Engineer: The target is an XRE family transcriptional regulator from Paenarthrobacter, or possibly one domain of it: MPKTPVSVSAPALRAAREDAGLSITKAAKALGLAHSTLVAWESGQSQPVVSRLPELAQLYGVPMAQLLDVEGQRPITILAGLRVAAGLLQRDVGAAVGVSGEHYGMIERGARPVPSHWIAPLSELFDIPAATLAALLSD

The starting design is a 69-residue minibinder: SNPAIERAIRKIKAAINSIIKSIRELGVDPEVDALIRRAREVLKQDDAAKLFRITLELIDMYRKKRAAQ

Modelled complex:
């Protein structure tokens, strides 16, 4: 089973909904979801599709980082977190830097180093300072 | 004590210091001050999860302030 470097925290998702004062029924309706889908996400039985994270954060009025599972995170996981927070698939980032999604996925898993010439296109894609990415991703 | 974890923490802290500098260059207000104070408390720790979270919050603040320029 492939390990994802960033995932949604089921307890954080539930807490954010409850703190927003929304029942599962109201939240599911607002998101266009079956009630059972949201129950499965909040129990950890399944994960939200990454494209759902921005609307979950907006509906619950919380920063997306609050919904993420961050245990044991590495510097490369910040890059994965930025991608997930943007609702992007690995192939979307791959396209921005001129590689396949599979190739980019290897980078996110730490199987290959981040090429230095990716700093500029990633800085542009994620709208963050190149120096910040360089500090995070350099060897 | 794990060298890979120590290196990871060092890199995340360097990124936090870099993004704080960039935010301050865009301008300081009470919202920025509050976040930077919280970030500096997290920087005193070796808690990778907290460092990860504060990094994303700082990046969100940077984007917000840059858009307001």
């Amino acid at each position: 089973m492939p390990k994802t470097p960033v995932s949604v925290s089921a307890p954080a998702l539930r807490a954010a909904r409850e703190d927003a004062g929304l029942s599962i029924t109201k939240a599911a309706k607002a998101l266009g979801l079956a009630h059972s889908t949201l129950v499965a996400w909040e129990s950890g039985q399944s994960q939200p599709v990454v494209s759902r994270l921005p609307e979950l954060a907006q509906l619950y009025g919380v920063p997306m980082a609050q919904l993420l599972d961050v245990e044991g995170q590495r510097p490369i996981t910040i890059l994965a977190g930025l991608r997930v927070a943007a609702g992007l698939l690995q192939r979307d980032v791959g396209a921005a830097v001129g590689v396949s999604g599979e190739h980019y996925g290897m980078i996110e898993r730490g199987a290959r180093p981040v090429p230095s010439h990716w700093i500029a296109p990633l800085s542009e894609l994620f709208d963050i300072p190149a120096a910040t990415l360089a500090a995070l991703l350099s060897d | 004590s794990n060298p890979a974890i120590e290196r990871a923490i060092r890199k995340i802290k360097a990124a936090i210091n870099s993004i704080i500098k960039s935010i301050r260059e865009l301008g300081v207000d009470p919202e920025v001050d509050a976040l930077i104070r919280r970030a500096r408390e997290v920087l005193k720790q070796d808690d990778a999860a907290k460092l990860f979270r504060i990094t994303l919050e700082l990046i969100d603040m940077y984007r917000k302030k840059r858009a307001a320029q």

Where does it sit on the target?

Analyst: Binder helices 1 and 3 lie across a surface of helices and loops, formed mainly by target residues P63 to A85 and F126 to S138. The structures and the effect of every change are computed predictions, not measurements.

Engineer: Good or bad for binding: R66E?

Analyst: Very bad, by prediction. R66, on binder helix 3, forms a salt bridge with target D127. Glutamate puts a negative charge beside that aspartate, which probably turns attraction into repulsion. Binder A8 also loses its contact with target P75.

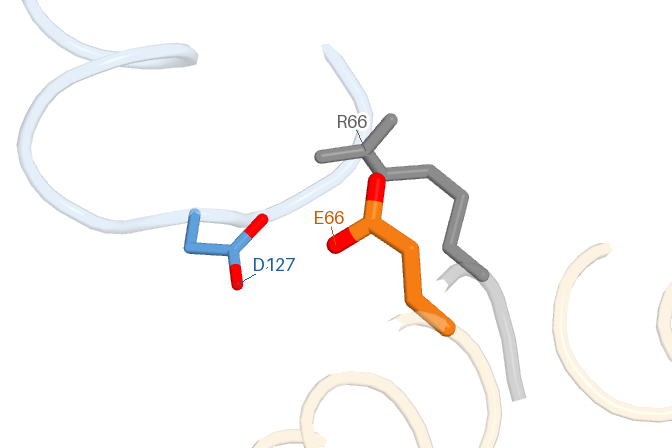
R66E beside target D127, with the old side chain in gray, the new one in orange and the target in blue. Here and below, any dashes link polar atoms that lie close in one sampled model; the text counts only contacts that most of the models share.

Engineer: Is the K11I design a poorer binder than the starting one?

Analyst: Yes, it is predicted to be poorer. K11, on binder helix 1, rests against target P75 and hydrogen-bonds to the backbone of target S138. The shorter, branched isoleucine only grazes target D139, so losing touch with S138 may be the cost.

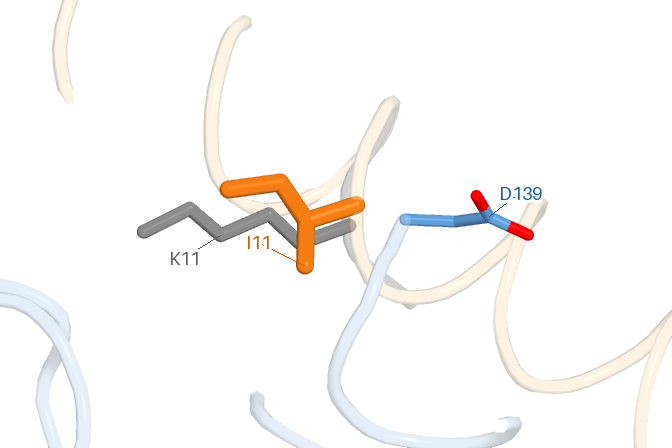
K11I near target D139, with the old binder laid onto the new pose.

Engineer: Should I5E and A15G, together, go into affinity maturation?

Analyst: Yes; the pair is predicted to boost binding. Both lie on binder helix 1. Position 5 has no steady target contact before or after. A15 packed against target L136, whereas glycine only brushes target T132, A135 and L136, and binder T55 now meets L136. Removing a methyl group may let the surfaces settle differently, but neither change can be credited alone. Both carry forward.

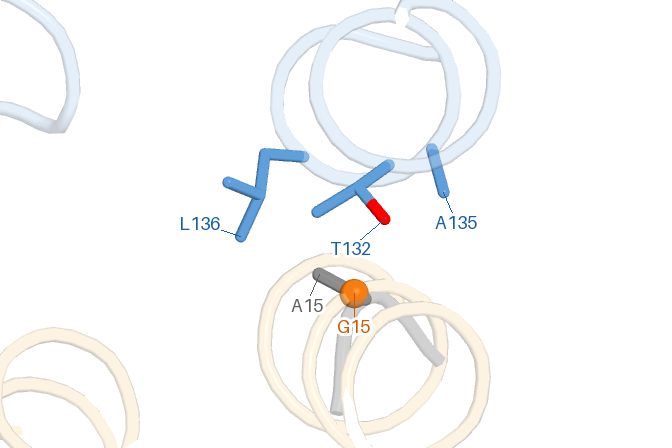
A15G with target T132, A135 and L136.

Engineer: Does F52Y with L56A do anything to binding at all?

Analyst: Yes, it greatly weakens predicted binding relative to the best design so far. On binder helix 3, F52 lay against target V70, I78 and G81, and tyrosine keeps only I78. Alanine gives up the light contacts of L56. The pose shifts, and binder R53 loses its hydrogen bond to the backbone of target L68. An added hydroxyl and reduced bulk could each suit this largely nonpolar patch poorly.

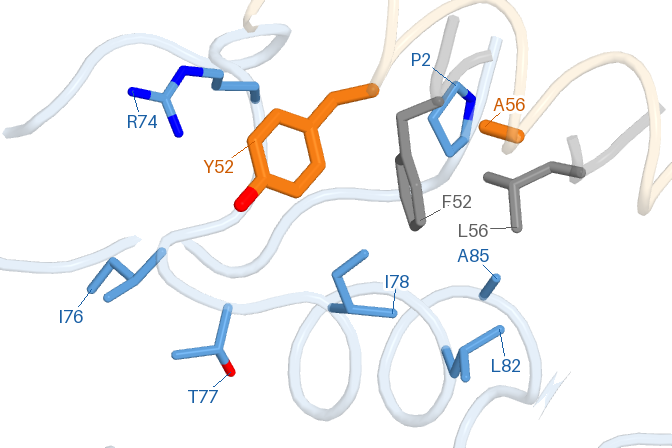
F52Y and L56A with target residues including I76, I78, L82 and A85.

Engineer: Is the K11R design predicted to bind less well than the best design so far?

Analyst: No, comparable binding is predicted. In the best design so far, binder K11 has a hydrogen bond to the backbone of target S138 and a salt bridge with target D139. Arginine, also long and positive, preserves both. Its added packing against target L136 brings no clear benefit, so lysine stays.

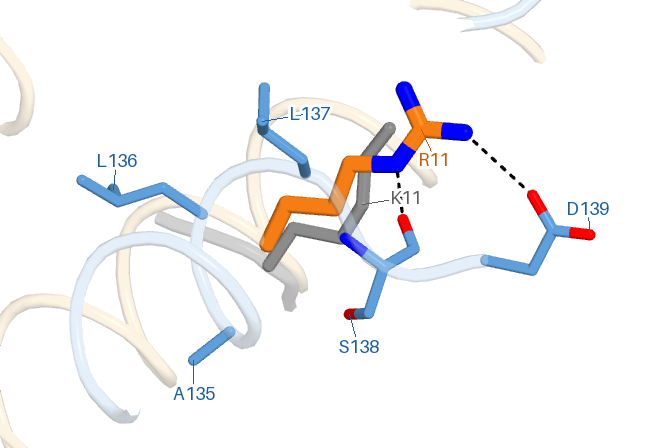
K11R with target L136, S138 and D139.

Engineer: Is A14V good or bad for binding?

Analyst: Neither, in the predictions. On binder helix 1, A14 hardly reaches target A135, while the larger valine packs against it. That small nonpolar contact seems to add little, and the change is not kept.

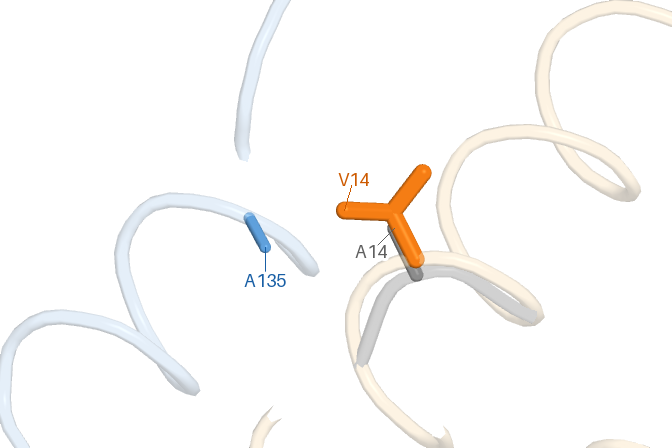
A14V beside target A135.

Engineer: Does I19R make a poorer binder than the best design so far?

Analyst: Yes, a far poorer one is predicted. I19, on binder helix 1, sits against target P129. With arginine there is no reliable pose, so its contacts cannot be described. A long, charged side chain is plausibly a bad match for the nonpolar proline ring.

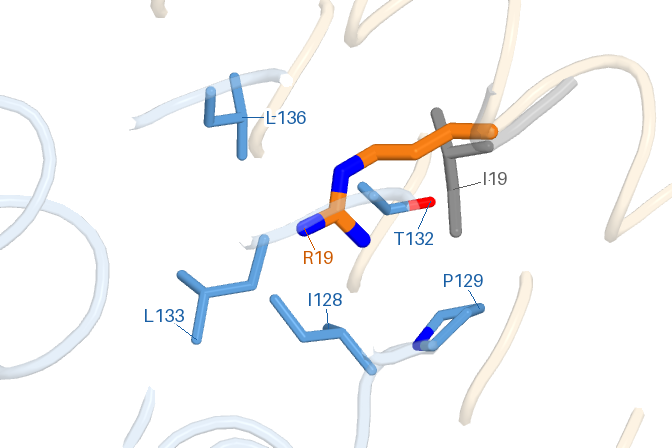
I19R laid onto the earlier design's pose, with target I128, P129, T132, L133 and L136.

Engineer: Does Y62W belong in affinity maturation?

Analyst: Yes; it is expected to improve binding. On binder helix 3, tryptophan covers target I128 and P129 as tyrosine did, and its larger ring may fit them better. Binder R63 gains a salt bridge with target D127 and a hydrogen bond to its backbone, while binder F52 reaches target L82. Y62W carries forward.

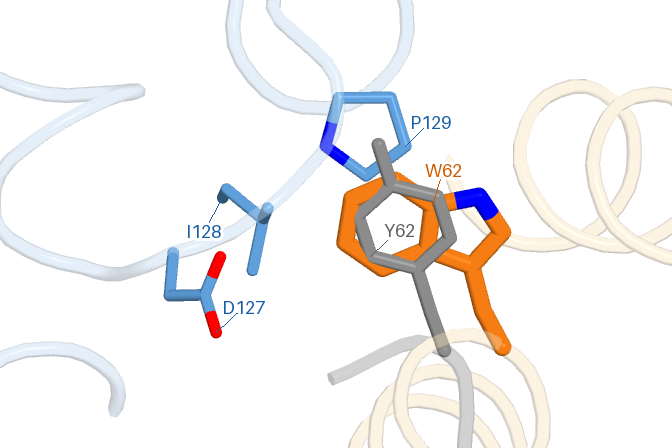
Y62W with target D127, I128 and P129.

Engineer: Do A48L and L56W together affect binding at all?

Analyst: Yes, they are predicted to weaken it. On binder helix 3, A48 touched target P75, but leucine finds no steady partner. W56 keeps the contacts of L56 with target A65 and A85 and adds G81 and L82. However, binder F52 loses target L82, and binder K11 and R53 lose hydrogen bonds to target S138 and L68, respectively. The added bulk may displace useful contacts, though either change could be responsible.

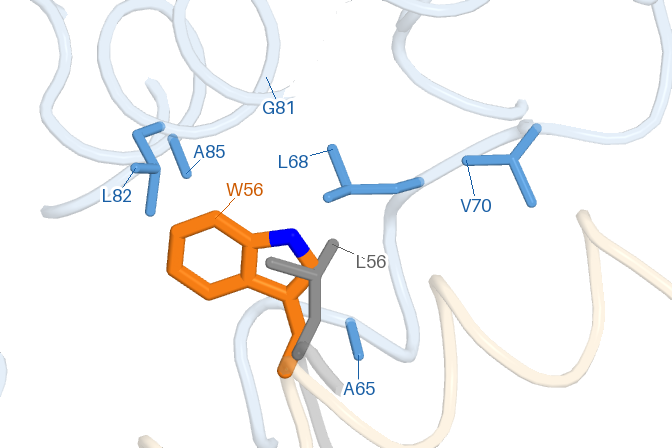
L56W with target A65, G81, L82 and A85.

Engineer: Is weaker binding predicted for K11F with A48P?

Analyst: No; better binding is predicted. Binder F11 still packs against target S138, although it gives up lysine's hydrogen bond there and its contacts with target I78 and L136. Binder P48 touches target P75, as alanine did. Binder I9 now meets P75 too, and binder W62 meets target D127. Proline may steady the beginning of helix 3, but the two effects cannot be separated. Both changes join the best design so far.

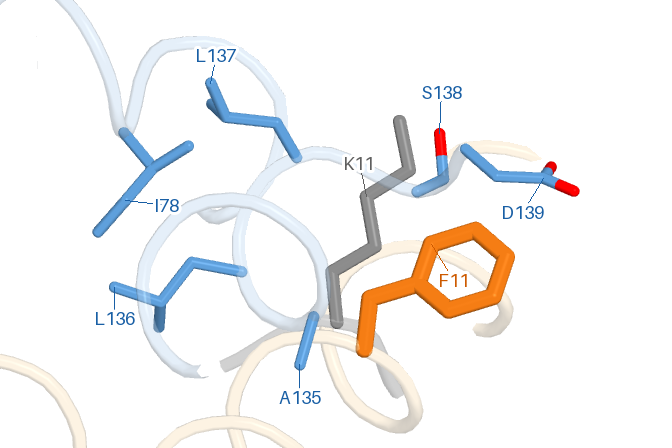
K11F with target I78, L136, S138 and D139.

Engineer: Good or bad for binding: F52L with R66K?

Analyst: Very bad, as modelled. Binder F52 spans target V6, V70, Q73, I78, G81 and L82, and the smaller leucine loses V6, G81 and L82. Binder L56 also leaves target A85, and new contacts from binder P48 and D60 do not compensate. Since binder K66 preserves the salt bridge with target D127, lost packing is the likelier cause.

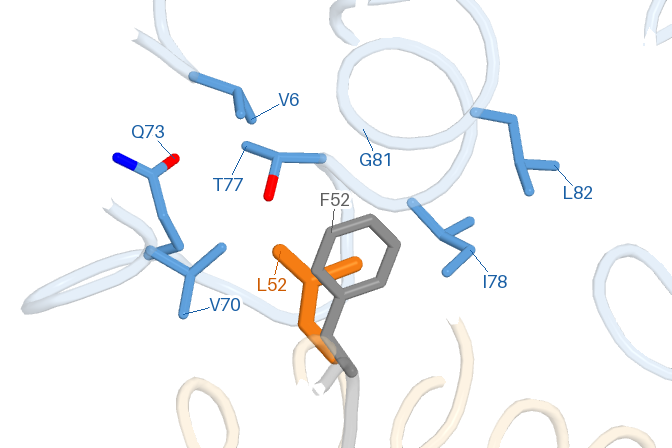
F52L with target V6, V70, Q73, I78, G81 and L82.

Engineer: Is the M61L design a poorer binder than the best design so far?

Analyst: Yes, its predicted binding is poorer. Neither side chain at this helix 3 position has a steady target contact, so direct contacts don't explain it. Elsewhere, binder I9 and I12 lose target P75 and binder W62 loses target D127, which suggests an indirect effect.

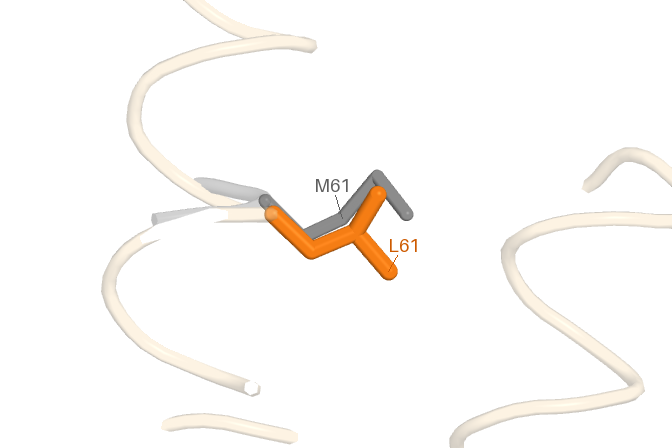
M61L, with no target residue close enough to be drawn.

Engineer: Should F52N and R63H go into affinity maturation?

Analyst: No; they are predicted to undermine binding severely. Binder N52 trades the ring's broad packing for contacts with target P75 and I76 and hydrogen bonds to the backbone of target R74 and I76. Binder R63 had a salt bridge with target D127 and hydrogen bonds to the backbone of target F126 and D127, which the shorter, mostly neutral histidine only skims. The pose shifts, perhaps because both footholds on helix 3 are disturbed at once.

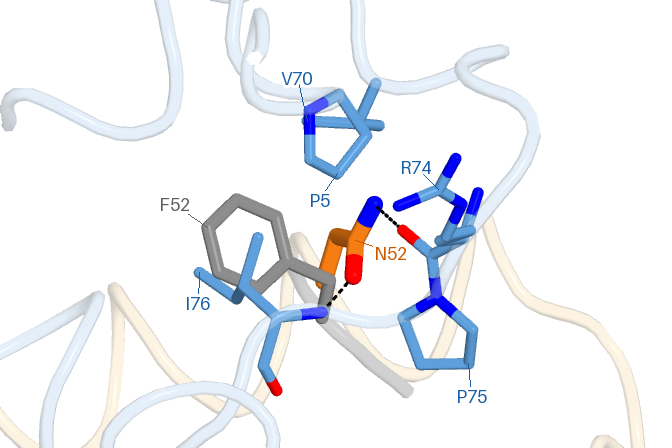
F52N with target V70, R74, P75 and I76, with the old binder laid onto the new pose.

Engineer: Does A8F with F52L do anything to binding?

Analyst: Yes, it sharply weakens computed binding. On binder helix 1, A8 sat against target P75 and I76, whereas phenylalanine lies against I76, T77 and I78. Binder L52 touches only target V70 and I76, and binder E5, I9 and I12 all lose target P75. A ring at position 8 may push helix 1 off that proline while failing to replace the ring at 52.

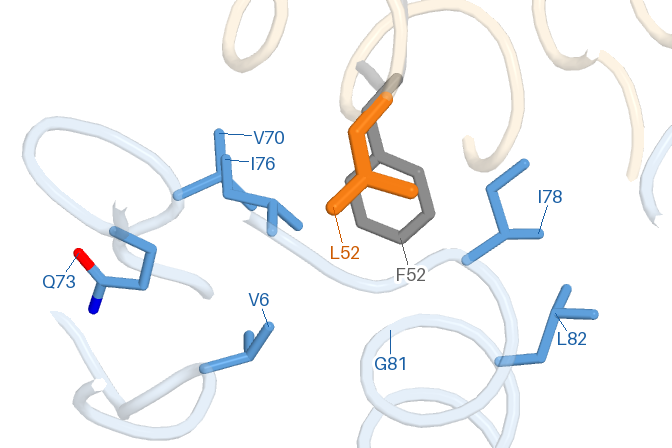
F52L with target V70, I76, I78, G81 and L82.

Engineer: Is the design with F11Y and F52L expected to bind less well than the best design so far?

Analyst: Yes, much weaker binding is predicted. Binder Y11 keeps the contact with target S138 and adds D139, while binder L52 again loses target V6, G81 and L82. The recurring loss points toward position 52, although tyrosine's share is unknown.

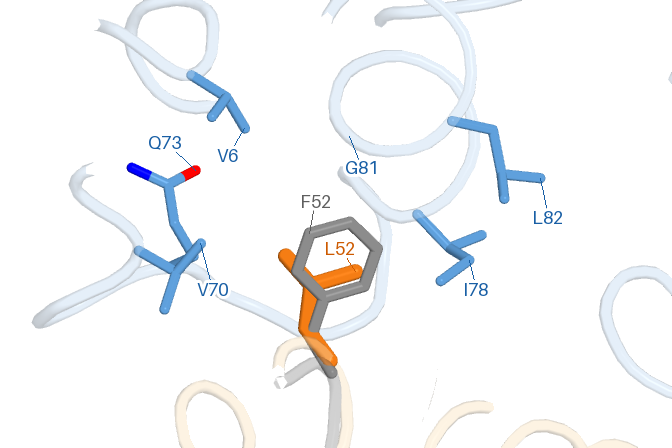
F52L among target V6, V70, Q73, I78, G81 and L82.

Engineer: Is R53Q good or bad for binding?

Analyst: Bad, by prediction. R53, on binder helix 3, lies against target V70 and hydrogen-bonds to the backbone of target A65 and L68. Glutamine keeps the packing but loses those bonds, probably for lack of reach. Binder I9, A49 and F52 also lose some packing.

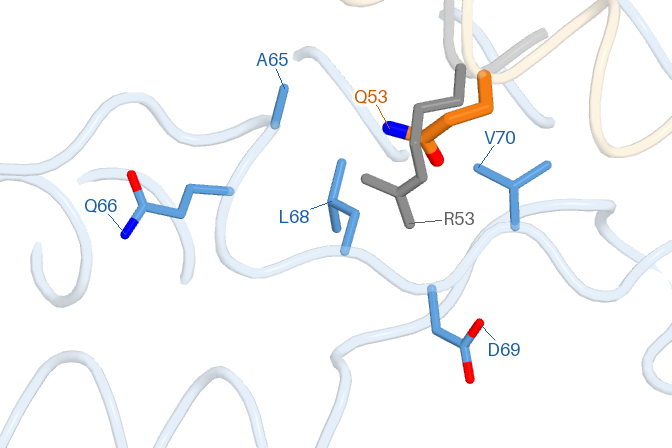
R53Q with target A65, L68 and V70.

Engineer: Is the R53K design a poorer binder than the best design so far?

Analyst: Yes, it too is predicted to be poorer. Lysine keeps the positive charge but only brushes target A65 and L68, and binder E5, I9 and I12 lose target P75. Charge alone seems insufficient, as arginine's branched tip can donate hydrogen bonds across a wider stretch of backbone.

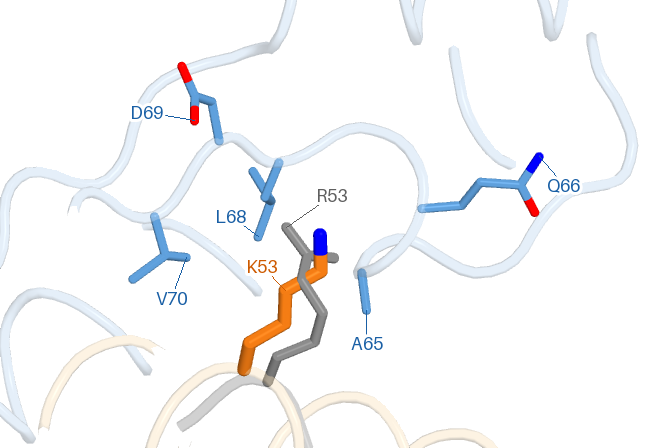
R53K with target A65, Q66, L68, D69 and V70.

Engineer: Should A49S with F52L go into affinity maturation?

Analyst: No; the pair is expected to reduce binding. On binder helix 3, A49 packed against target V70 and E71. Serine keeps E71 and hydrogen-bonds to the backbone of target V70, G72 and Q73, but binder L52 holds only V70 and Q73. The drop is smaller than in the other F52L designs, so the new bonds may partly offset the lost packing.

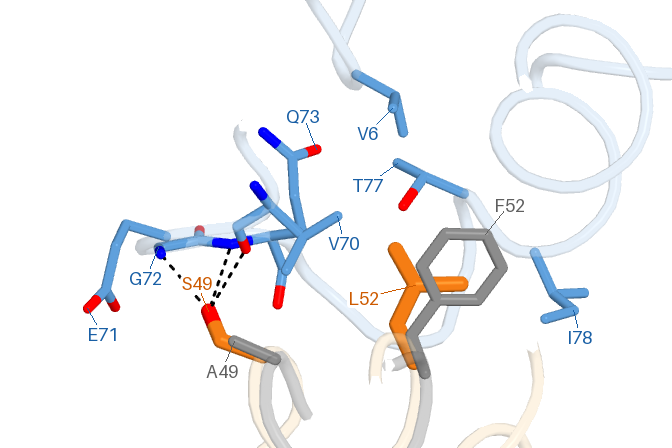
F52L and A49S with target V70, E71, G72, Q73 and I78.

Engineer: Which design is best overall?

Analyst: The one carrying I5E, K11F, A15G, A48P and Y62W. It is predicted to bind far better than the start, and its interface is modelled with confidence. Its sequence is: SNPAEERAIRFIKAGINSIIKSIRELGVDPEVDALIRRAREVLKQDDPAKLFRITLELIDMWRKKRAAQ

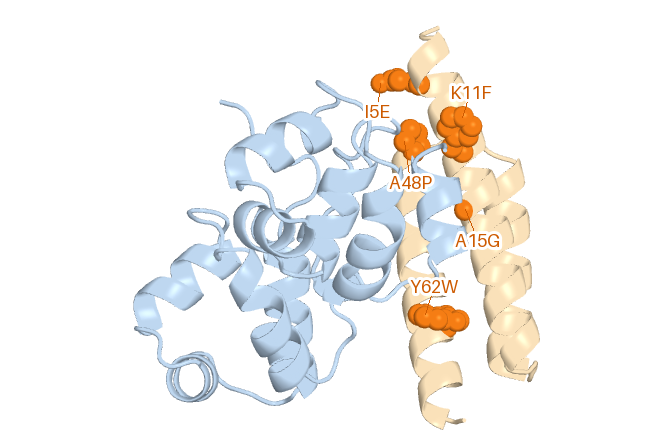
The final complex, with the target in pale blue, the binder in pale orange and the side chains that differ from the start as orange spheres.

Engineer: What does this target want from a binder?

Analyst: The predictions favor nonpolar packing supported by long, positive side chains. On binder helix 3, that means phenylalanine at 52 against the target patch around V70, I78 and L82, leucine at 56, and tryptophan at 62 over target I128 and P129. They favor arginine at 53 for the backbone of target A65 and L68, and positive residues at 63 and 66 facing target D127.

On binder helix 1, they favor nonpolar I19 against target P129 and a side chain at 11 that reaches target S138, while binder S18 hydrogen-bonds to target T132. Binder A8, I9, I12 and P48 gather around target P75, and binder E5 ends up in a salt bridge with target R74. The gains with E5, F11, G15 and P48 all came from paired changes.

The predictions argue against a negative charge at binder position 66, arginine at 19, isoleucine at 11 and shorter side chains at 53. Every design that replaces F52 fares worse, as do those with bulky groups at 8, or at 48 and 56, though none of those changes appears alone. Even binder M61, with no steady target contact, is favored over leucine.